Design review of a minibinder against a putative prophage protein from Bacillales

Target sequence: MLTNEDIRNLIASFKQINDPFLQKIWLPDNGEKSSLKLQSNLTTFTVDLNRAGRKAPKCTFQLREDLHRDTKLIRLDLCGPAHENPNGDFEYANQIIACPHIHIADEKYGDSIAYPLNENYAKMYLTSEELEDIAVVFRKFLERIHVVKLDKFEIYVNTTILY

Starting binder sequence: MKISRLNGELWGDIDPPDAVVLENGEIIEGDFELMFFFYEETNEVDPYSIDLFDAETGEELKLNDPEELIKKAAEVVSEAVKEAKEKAAQ

A model of the two together, with the target as the first chain:
């Protein structure tokens, strides 16, 4: 069971892509998913990229620690359904938060709390123009979870990857 | 059912059973979509990659006990992957 201190430290730890020879990734198109493996000095992580949805488009980037794979430490929902926050004693309690929004795990609430972007708790700042470019959004997500050594890492958008 | 490869990883999208059991114990029926990663080397579905959601709204569903769903997904995917490999080997 992760405490809030554990969650905060895992999200904040500096990470790098686990495979030192991996210099590119193809972002999933609608209806696809992929992952990116990361490591810190203490543990390993997986970033999930999910663009599921047969009828309603979804786009989600999320971070898991490989030792606690059932815990979604931080999740960006770029598009998809609005999220209804639970009742409680926190800033966005009992509000409906439209995408784009970010979930941050909590020892009491799990991943059930969403925060709008461009707010101090989410700490992920994107312009309207940047939000229209999924590769920029993904790079900003990697920065939000403190992935370093990305200067030569290429992010491709591929509308033909369903071949 | 859809099985595809992206960035060297196999992933799948299947129709789950028509009824599922939520975390609160509620049994619901509906049009659902199940997505997951599949590991060819071990012939296993990654149980922590399971995403179950309402196909119409995109709302994510959280299951009380995903074990039966994971087992069914693994069976369906394993047979589909085996068939695809046999066709590619001709």
């Amino acid at each position: 069971m992760l405490t809030n201190e554990d969650i905060r430290n895992l999200i904040a730890s500096f990470k790098q892509i686990n495979d030192p020879f991996l210099q590119k990734i193809w972002l999933p198109d609608n209806g696809e998913k992929s992952s990116l493996k990361l490591q810190s000095n203490l543990t390993t992580f997986t970033v999930d990229l999910n663009r599921a949805g047969r009828k309603a488009p979804k786009c989600t980037f999320q971070l898991r620690e490989d030792l606690h794979r059932d815990t979604k430490l931080i999740r960006l929902d770029l598009c998809g359904p609005a999220h209804e926050n639970p009742n409680g004693d926190f800033e966005y309690a009992n509000q409906i938060i439209a995408c784009p929004h970010i979930h941050i795990a909590d020892e009491k609430y799990g991943d059930s709390i969403a925060y709008p972007l461009n707010e101090n708790y989410a700490k992920m700042y994107l312009t309207s123009e940047e939000l229209e470019d999924i590769a920029v959004v993904f790079r900003k997500f990697l920065e939000r979870i403190h992935v370093v050594k990305l200067d030569k890492f290429e992010i491709y958008v591929n509308t033909t990857i369903l071949y | 059912m859809k099985i595809s490869r992206l960035n060297g990883e196999l992933w799948g999208d299947i129709d789950p059973p028509d009824a599922v059991v939520l975390e609160n114990g509620e049994i619901i029926e509906g049009d659902f979509e199940l997505m997951f990663f599949f590991y060819e080397e071990t012939n296993e579905v990654d149980p922590y990659s399971i995403d179950l959601f309402d196909a119409e709204t995109g709302e994510e569903l959280k299951l009380n006990d995903p074990e039966e769903l994971i087992k069914k997904a693994a069976e369906v995917v394993s047979e589909a992957v085996k068939e695809a490999k046999e066709k590619a080997a001709q």

All structures and binding outcomes described here were predicted by computation, and none was measured in an assay.

Round 1 made the substitution F32M in a binder strand, where F32 had hydrogen-bonded to the target's R54 through its backbone. The variant scored level in silico with the starting design, which remained the reference, the best design so far. M32 kept the bond, as expected for a contact that needs no particular side chain.

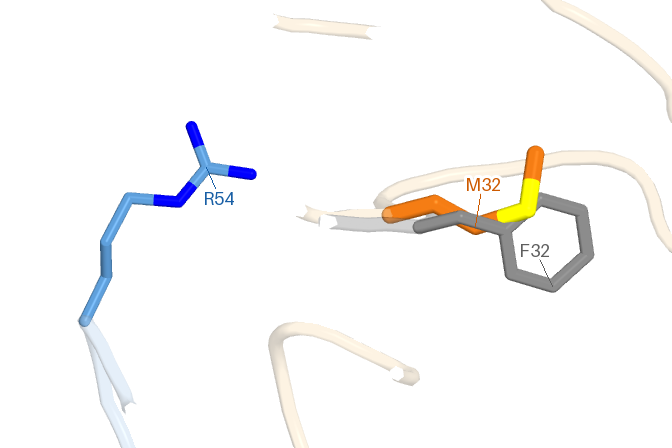
F32M beside target R54, with the old side chain in gray, the new one in orange and target residues in blue. Here and below, any dashes link polar atoms that lie close in one sampled model; the text goes by what most predictions agree on, which may be fewer bonds.

Round 2 tried N7T+D51E. The binder's loop residue N7 had rested against target W26 and hydrogen-bonded to its backbone and to S34. D51, in a strand, had formed a salt bridge with target K33 and a hydrogen bond with N50. The modelled interface deteriorated, and the binder could not be placed reliably. Both substitutions preserved polarity but changed reach, so either may have disturbed a closely spaced set of bonds.

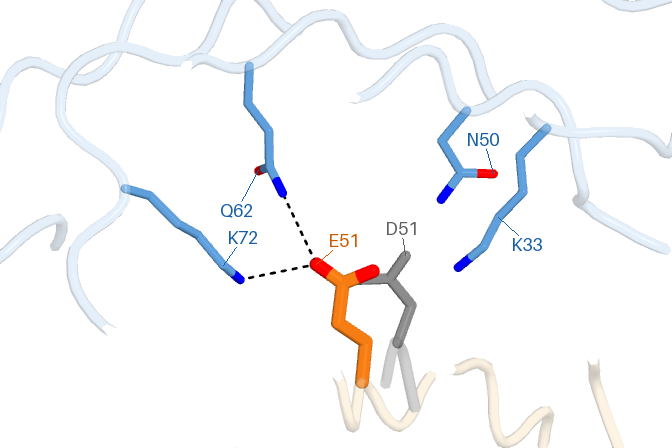
D51E with target K33, N50, Q62 and K72.

Round 3 introduced L6Y+E9Q in neighbouring binder strands. L6 had lain against target P28 and S34, while E9 had hydrogen-bonded to S34 and S35. The pair was predicted to diminish binding and yielded no dependable binding mode. Tyrosine may have been too bulky beside the proline, although the amide at position 9 could also have contributed.

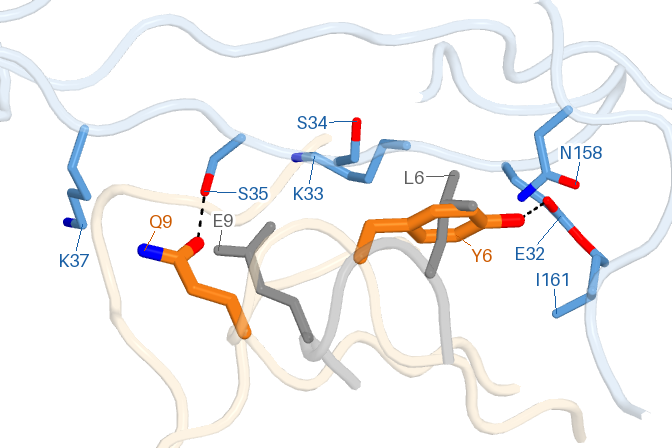
L6Y+E9Q with target residues including S34 and S35.

Round 4 combined K2I+W11H, both in binder strands. K2 had only grazed target G31, whereas W11 had covered G31, E32 and K33. This variant underperformed the reference in silico, and its position on the target became uncertain. Shrinking the broad indole to a more polar imidazole seemed the likelier cause, though neither substitution was tested alone.

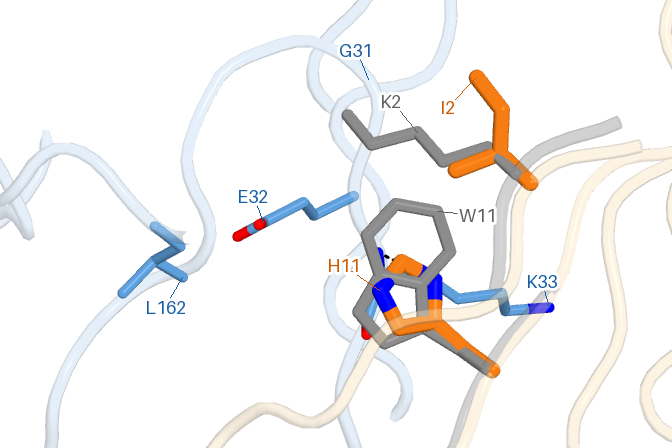
K2I+W11H with target G31, E32, K33 and L162.

Round 5 paired L6V+F37E. Binder L6 had contacted target P28 and S34, and the strand residue F37 had lain along K33, S34 and S35. The design scored below the reference in silico, with no trustworthy docking arrangement. Valine shortened one nonpolar contact and glutamate put a charge in place of another, so either could have weakened the predicted fit.

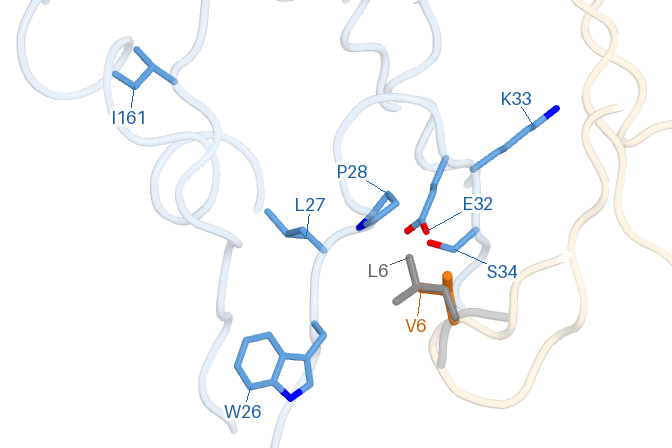
L6V with target residues including W26, P28 and S34.

Round 6 tested D31R in a binder loop, where the aspartate had formed salt bridges with target R54 and K55. Predicted binding diminished, and the model no longer settled on a convincing complex. The charge reversal probably set up repulsion with this basic target loop.

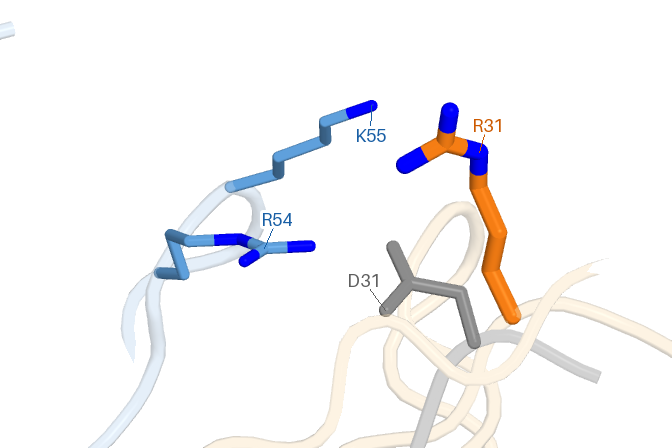
D31R beside target R54 and K55.

Round 7 made E9T+F37I, replacing the binder glutamate that had bonded to target S34 and S35 and the ring that had lain along K33 to S35. The modelled interface improved, and this design became the reference. I37 covered the same stretch, while T9 only brushed S35. Binder L6 gained a backbone hydrogen bond to target S34, N7 reached L36 and F53 met G53, although D15 and F32 lost their bonds to target R54. Both new residues were β-branched and may have favoured the binder's strands, but their effects could not be separated.

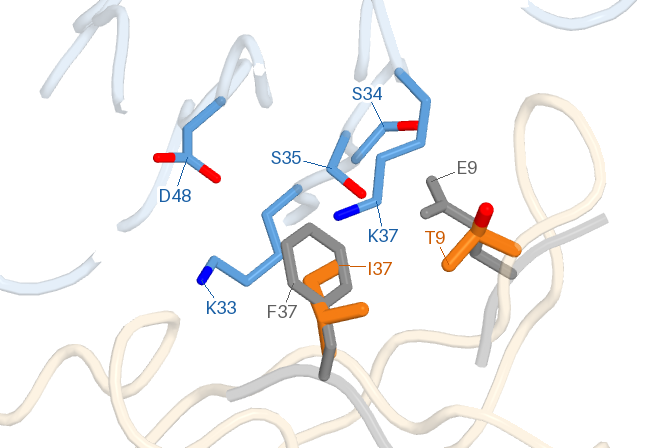
E9T+F37I with target K33, S34, S35, K37 and D48.

Round 8 examined E33R+F53Y in the binder's strands. E33 had made a salt bridge with target R54, and F53 had sat against A52 and G53. Predicted binding was essentially unchanged, so the reference stood. R33 made no lasting contact, while Y53 hydrogen-bonded to the backbone of target A52 and extended to R54. Salt bridges to target K55 shifted from binder D31 and E56 to E59, and E60 paired with target K58. Gains and losses may have cancelled.

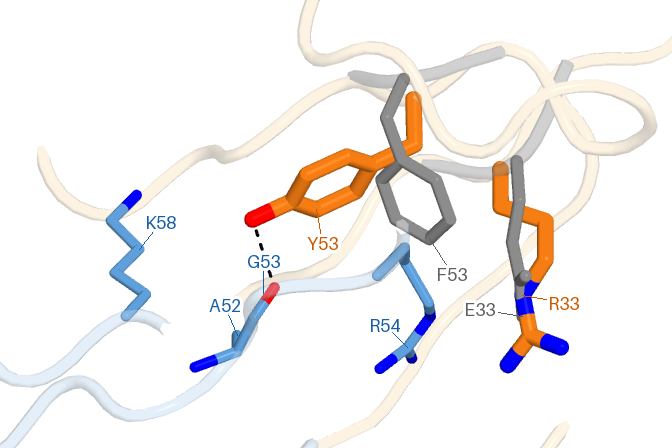
E33R+F53Y with target A52, G53, R54 and K58, the old binder laid onto the new pose.

Round 9 introduced N64K+E83K, in a binder loop and the helix respectively, where neither residue had engaged the target. The variant outperformed the reference in silico and replaced it. The lysines also stayed clear of the target, and the only new contact was a hydrogen bond from binder E33 to the backbone of target G53. The contacts hardly explained the gain, which may have come from tempering the binder's strong negative charge.

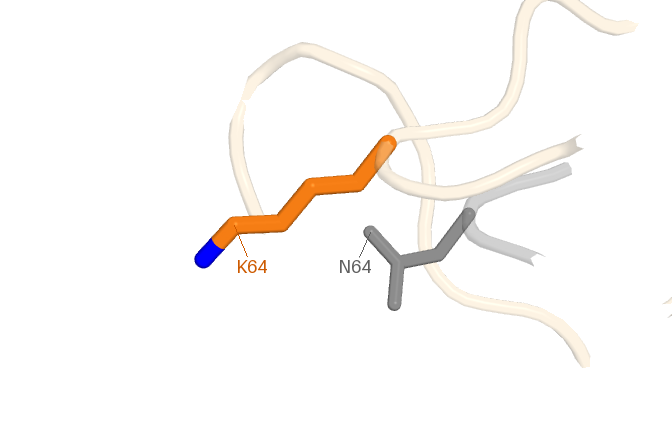
N64K, with no target residue close enough to draw.

Round 10 tried V76I at a binder helix position with no persistent target contact. It was predicted to boost binding and was carried forward. I76 remained off the interface, but binder D51 now touched target A52 and paired with K58, and E56 made a backbone hydrogen bond to K55. Binder D31 lost its salt bridges, and W11 lost contact with target G31. The extra carbon may have adjusted the binder's internal packing.

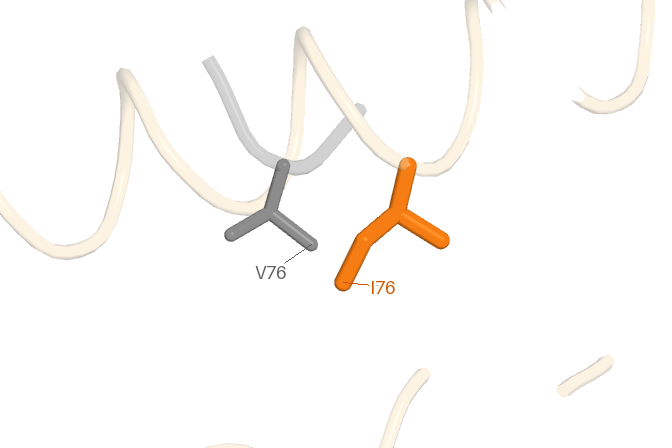
V76I, with no target residue close enough to draw.

Round 11 combined D15E+I37F. The binder's loop residue D15 had no regular partner in the reference, and I37 had lain against target K33 and S34. The modelled interface deteriorated sharply. E15 found no partner either, while the restored F37 also reached target S35 and D48. Binder T9 bonded to target S35, W11 to the K33 backbone and D31 to R54, but the contacts D51 and E56 had gained in round 10 disappeared. These exchanges did not clearly account for so large a drop.

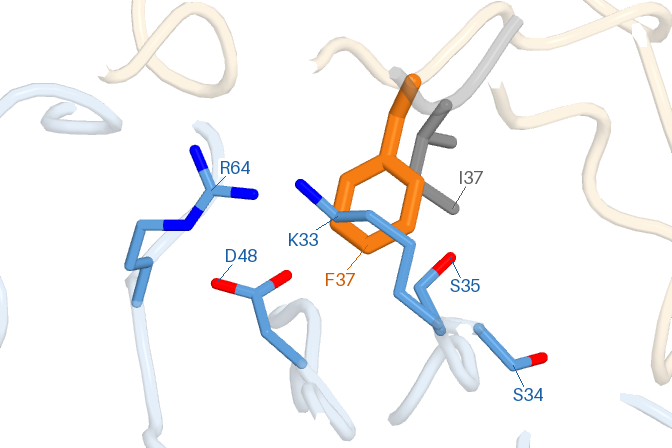
I37F with target K33, S34, S35, D48 and R64.

Round 12 tested D13S+I37F. The binder's strand residue D13 had been in marginal contact with target R54, and I37 had touched K33 and S34. The design scored far below the reference in silico. S13 lost touch with the target, and F37, T9, W11 and D31 made the same gains as in round 11. Binder D51 again let go of target A52 and K58, and Y39 left K37. Removing an acid near R54 may have been costly, but the shared I37F was also a suspect.

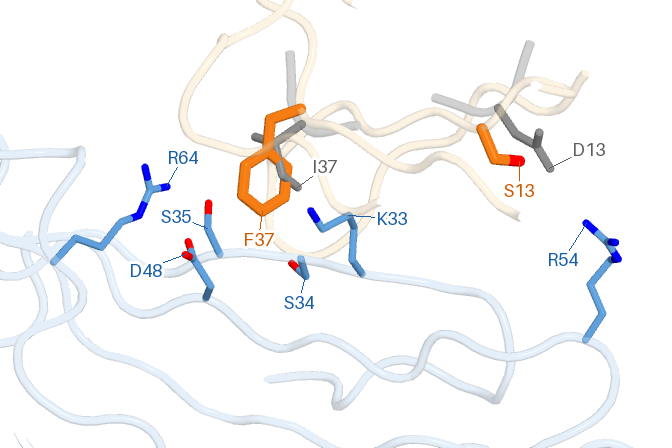
D13S+I37F with target K33, S34, S35, D48, R54 and R64.

Round 13 paired A19P+I37F. Binder A19 had occupied a loop without engaging the target, and I37 had rested on target K33 and S34. This combination was predicted to boost binding and became the reference. P19 stayed off the interface, F37 spanned target K33 to S35 and D48, and the T9 and W11 hydrogen bonds appeared again. Binder Y39 left target K37, but D51 kept its contacts and D15 formed a salt bridge with R54. Proline may have stiffened the loop. Since I37F accompanied both large drops and this gain, its partner substitution evidently mattered, which suggested keeping D13 and D15.

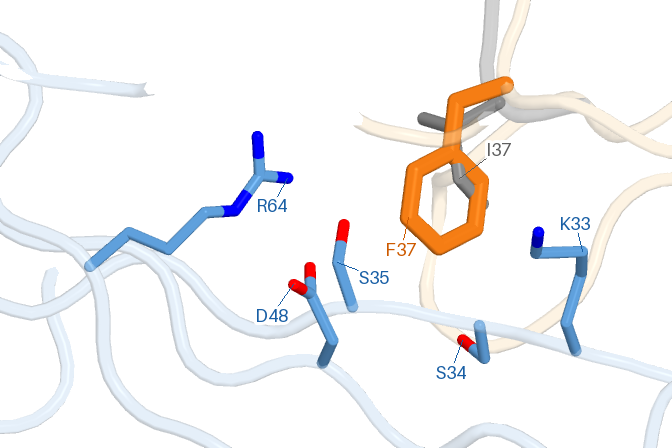
I37F with target K33, S34, S35, D48 and R64.

Round 14 made M35F+Y48D. The binder's strand residue M35 had nestled against target E32, K33 and A52, and the loop residue Y48 had leaned on R69 and D70. The variant badly underperformed in silico, with no reliable placement on the target. A rigid ring may not have fitted where methionine could flex, and aspartate gave up the aromatic surface while bringing a like charge near target D70. Either could have been responsible.

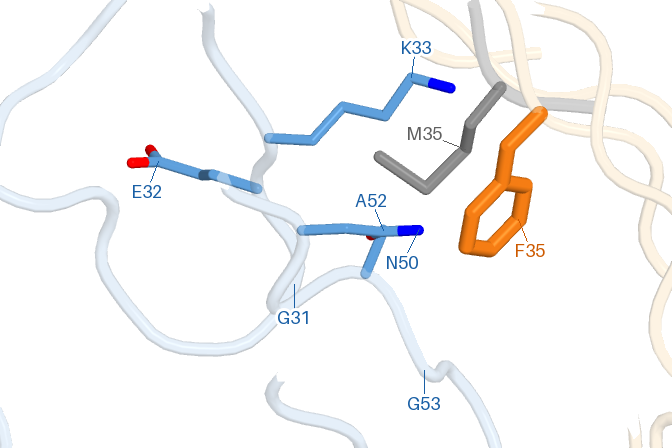
M35F with target G31, E32, K33, N50, A52 and G53.

Round 15 tested F36Y at a binder strand position that had only skimmed target K33. Predicted binding fell steeply, and the binding mode became uncertain. So faint a contact could not explain this. Strand side chains alternate faces, so F36, between the target-facing M35 and F37, probably pointed into the binder's core, where a hydroxyl would be hard to accommodate.

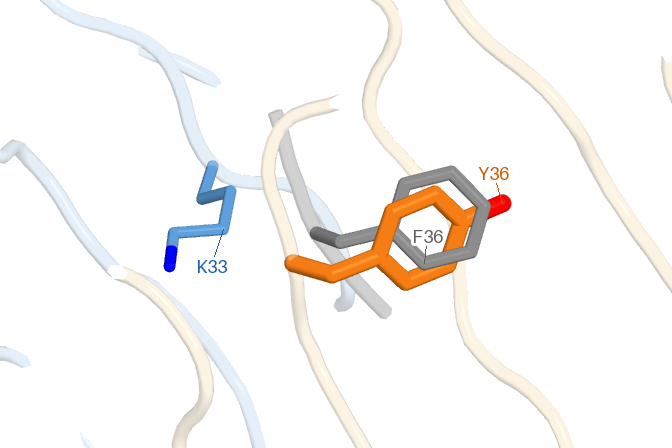
F36Y beside target K33.

The best design overall came from round 13. It carried E9T+A19P+N64K+V76I+E83K, with F37 restored, and scored far above the starting design in silico, with a confidently modelled interface.

Final binder sequence: MKISRLNGTLWGDIDPPDPVVLENGEIIEGDFELMFFFYEETNEVDPYSIDLFDAETGEELKLKDPEELIKKAAEIVSEAVKKAKEKAAQ

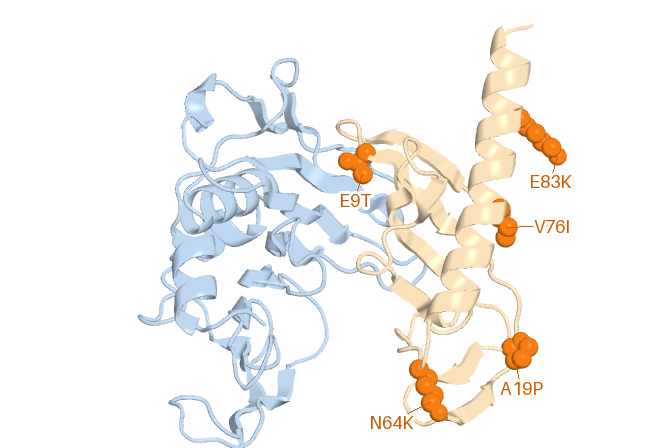
The final complex, with the target in pale blue, the binder in pale orange and side chains that differ from the start as orange spheres.

The predictions favoured a binder that covered the target's E32 to S35 strand and the nearby W26 and P28 with both nonpolar surface and hydrogen bonds. The binder's L6, W11, M35 and F37 supplied the surface, with isoleucine also workable at 37, and N7, T9 and S49 supplied polar contacts. Binder F53 lay against target A52 and G53, and Y48 against R69 and D70. Around these, the target's basic residues were met by binder acids: D13, D15 and E33 at R54, D51 at K33 and K58, E60 at K58, and D46 at R64 and R69. Not every salt bridge appeared essential, since D31's were dispensable and E33R was tolerated alongside F53Y.

The clearest substitutions to avoid, on these predictions, were arginine at binder position 31 and tyrosine at 36. Resizing L6, W11 or M35, changing N7, D13, D15, Y48 or D51, and charging position 37 also fared poorly, though only in pairs that left the cause open. Away from the interface, the predictions favoured isoleucine at 76 and the designs carrying proline at 19 and lysines at 64 and 83, which suggested that the scaffold behind the contacts mattered too.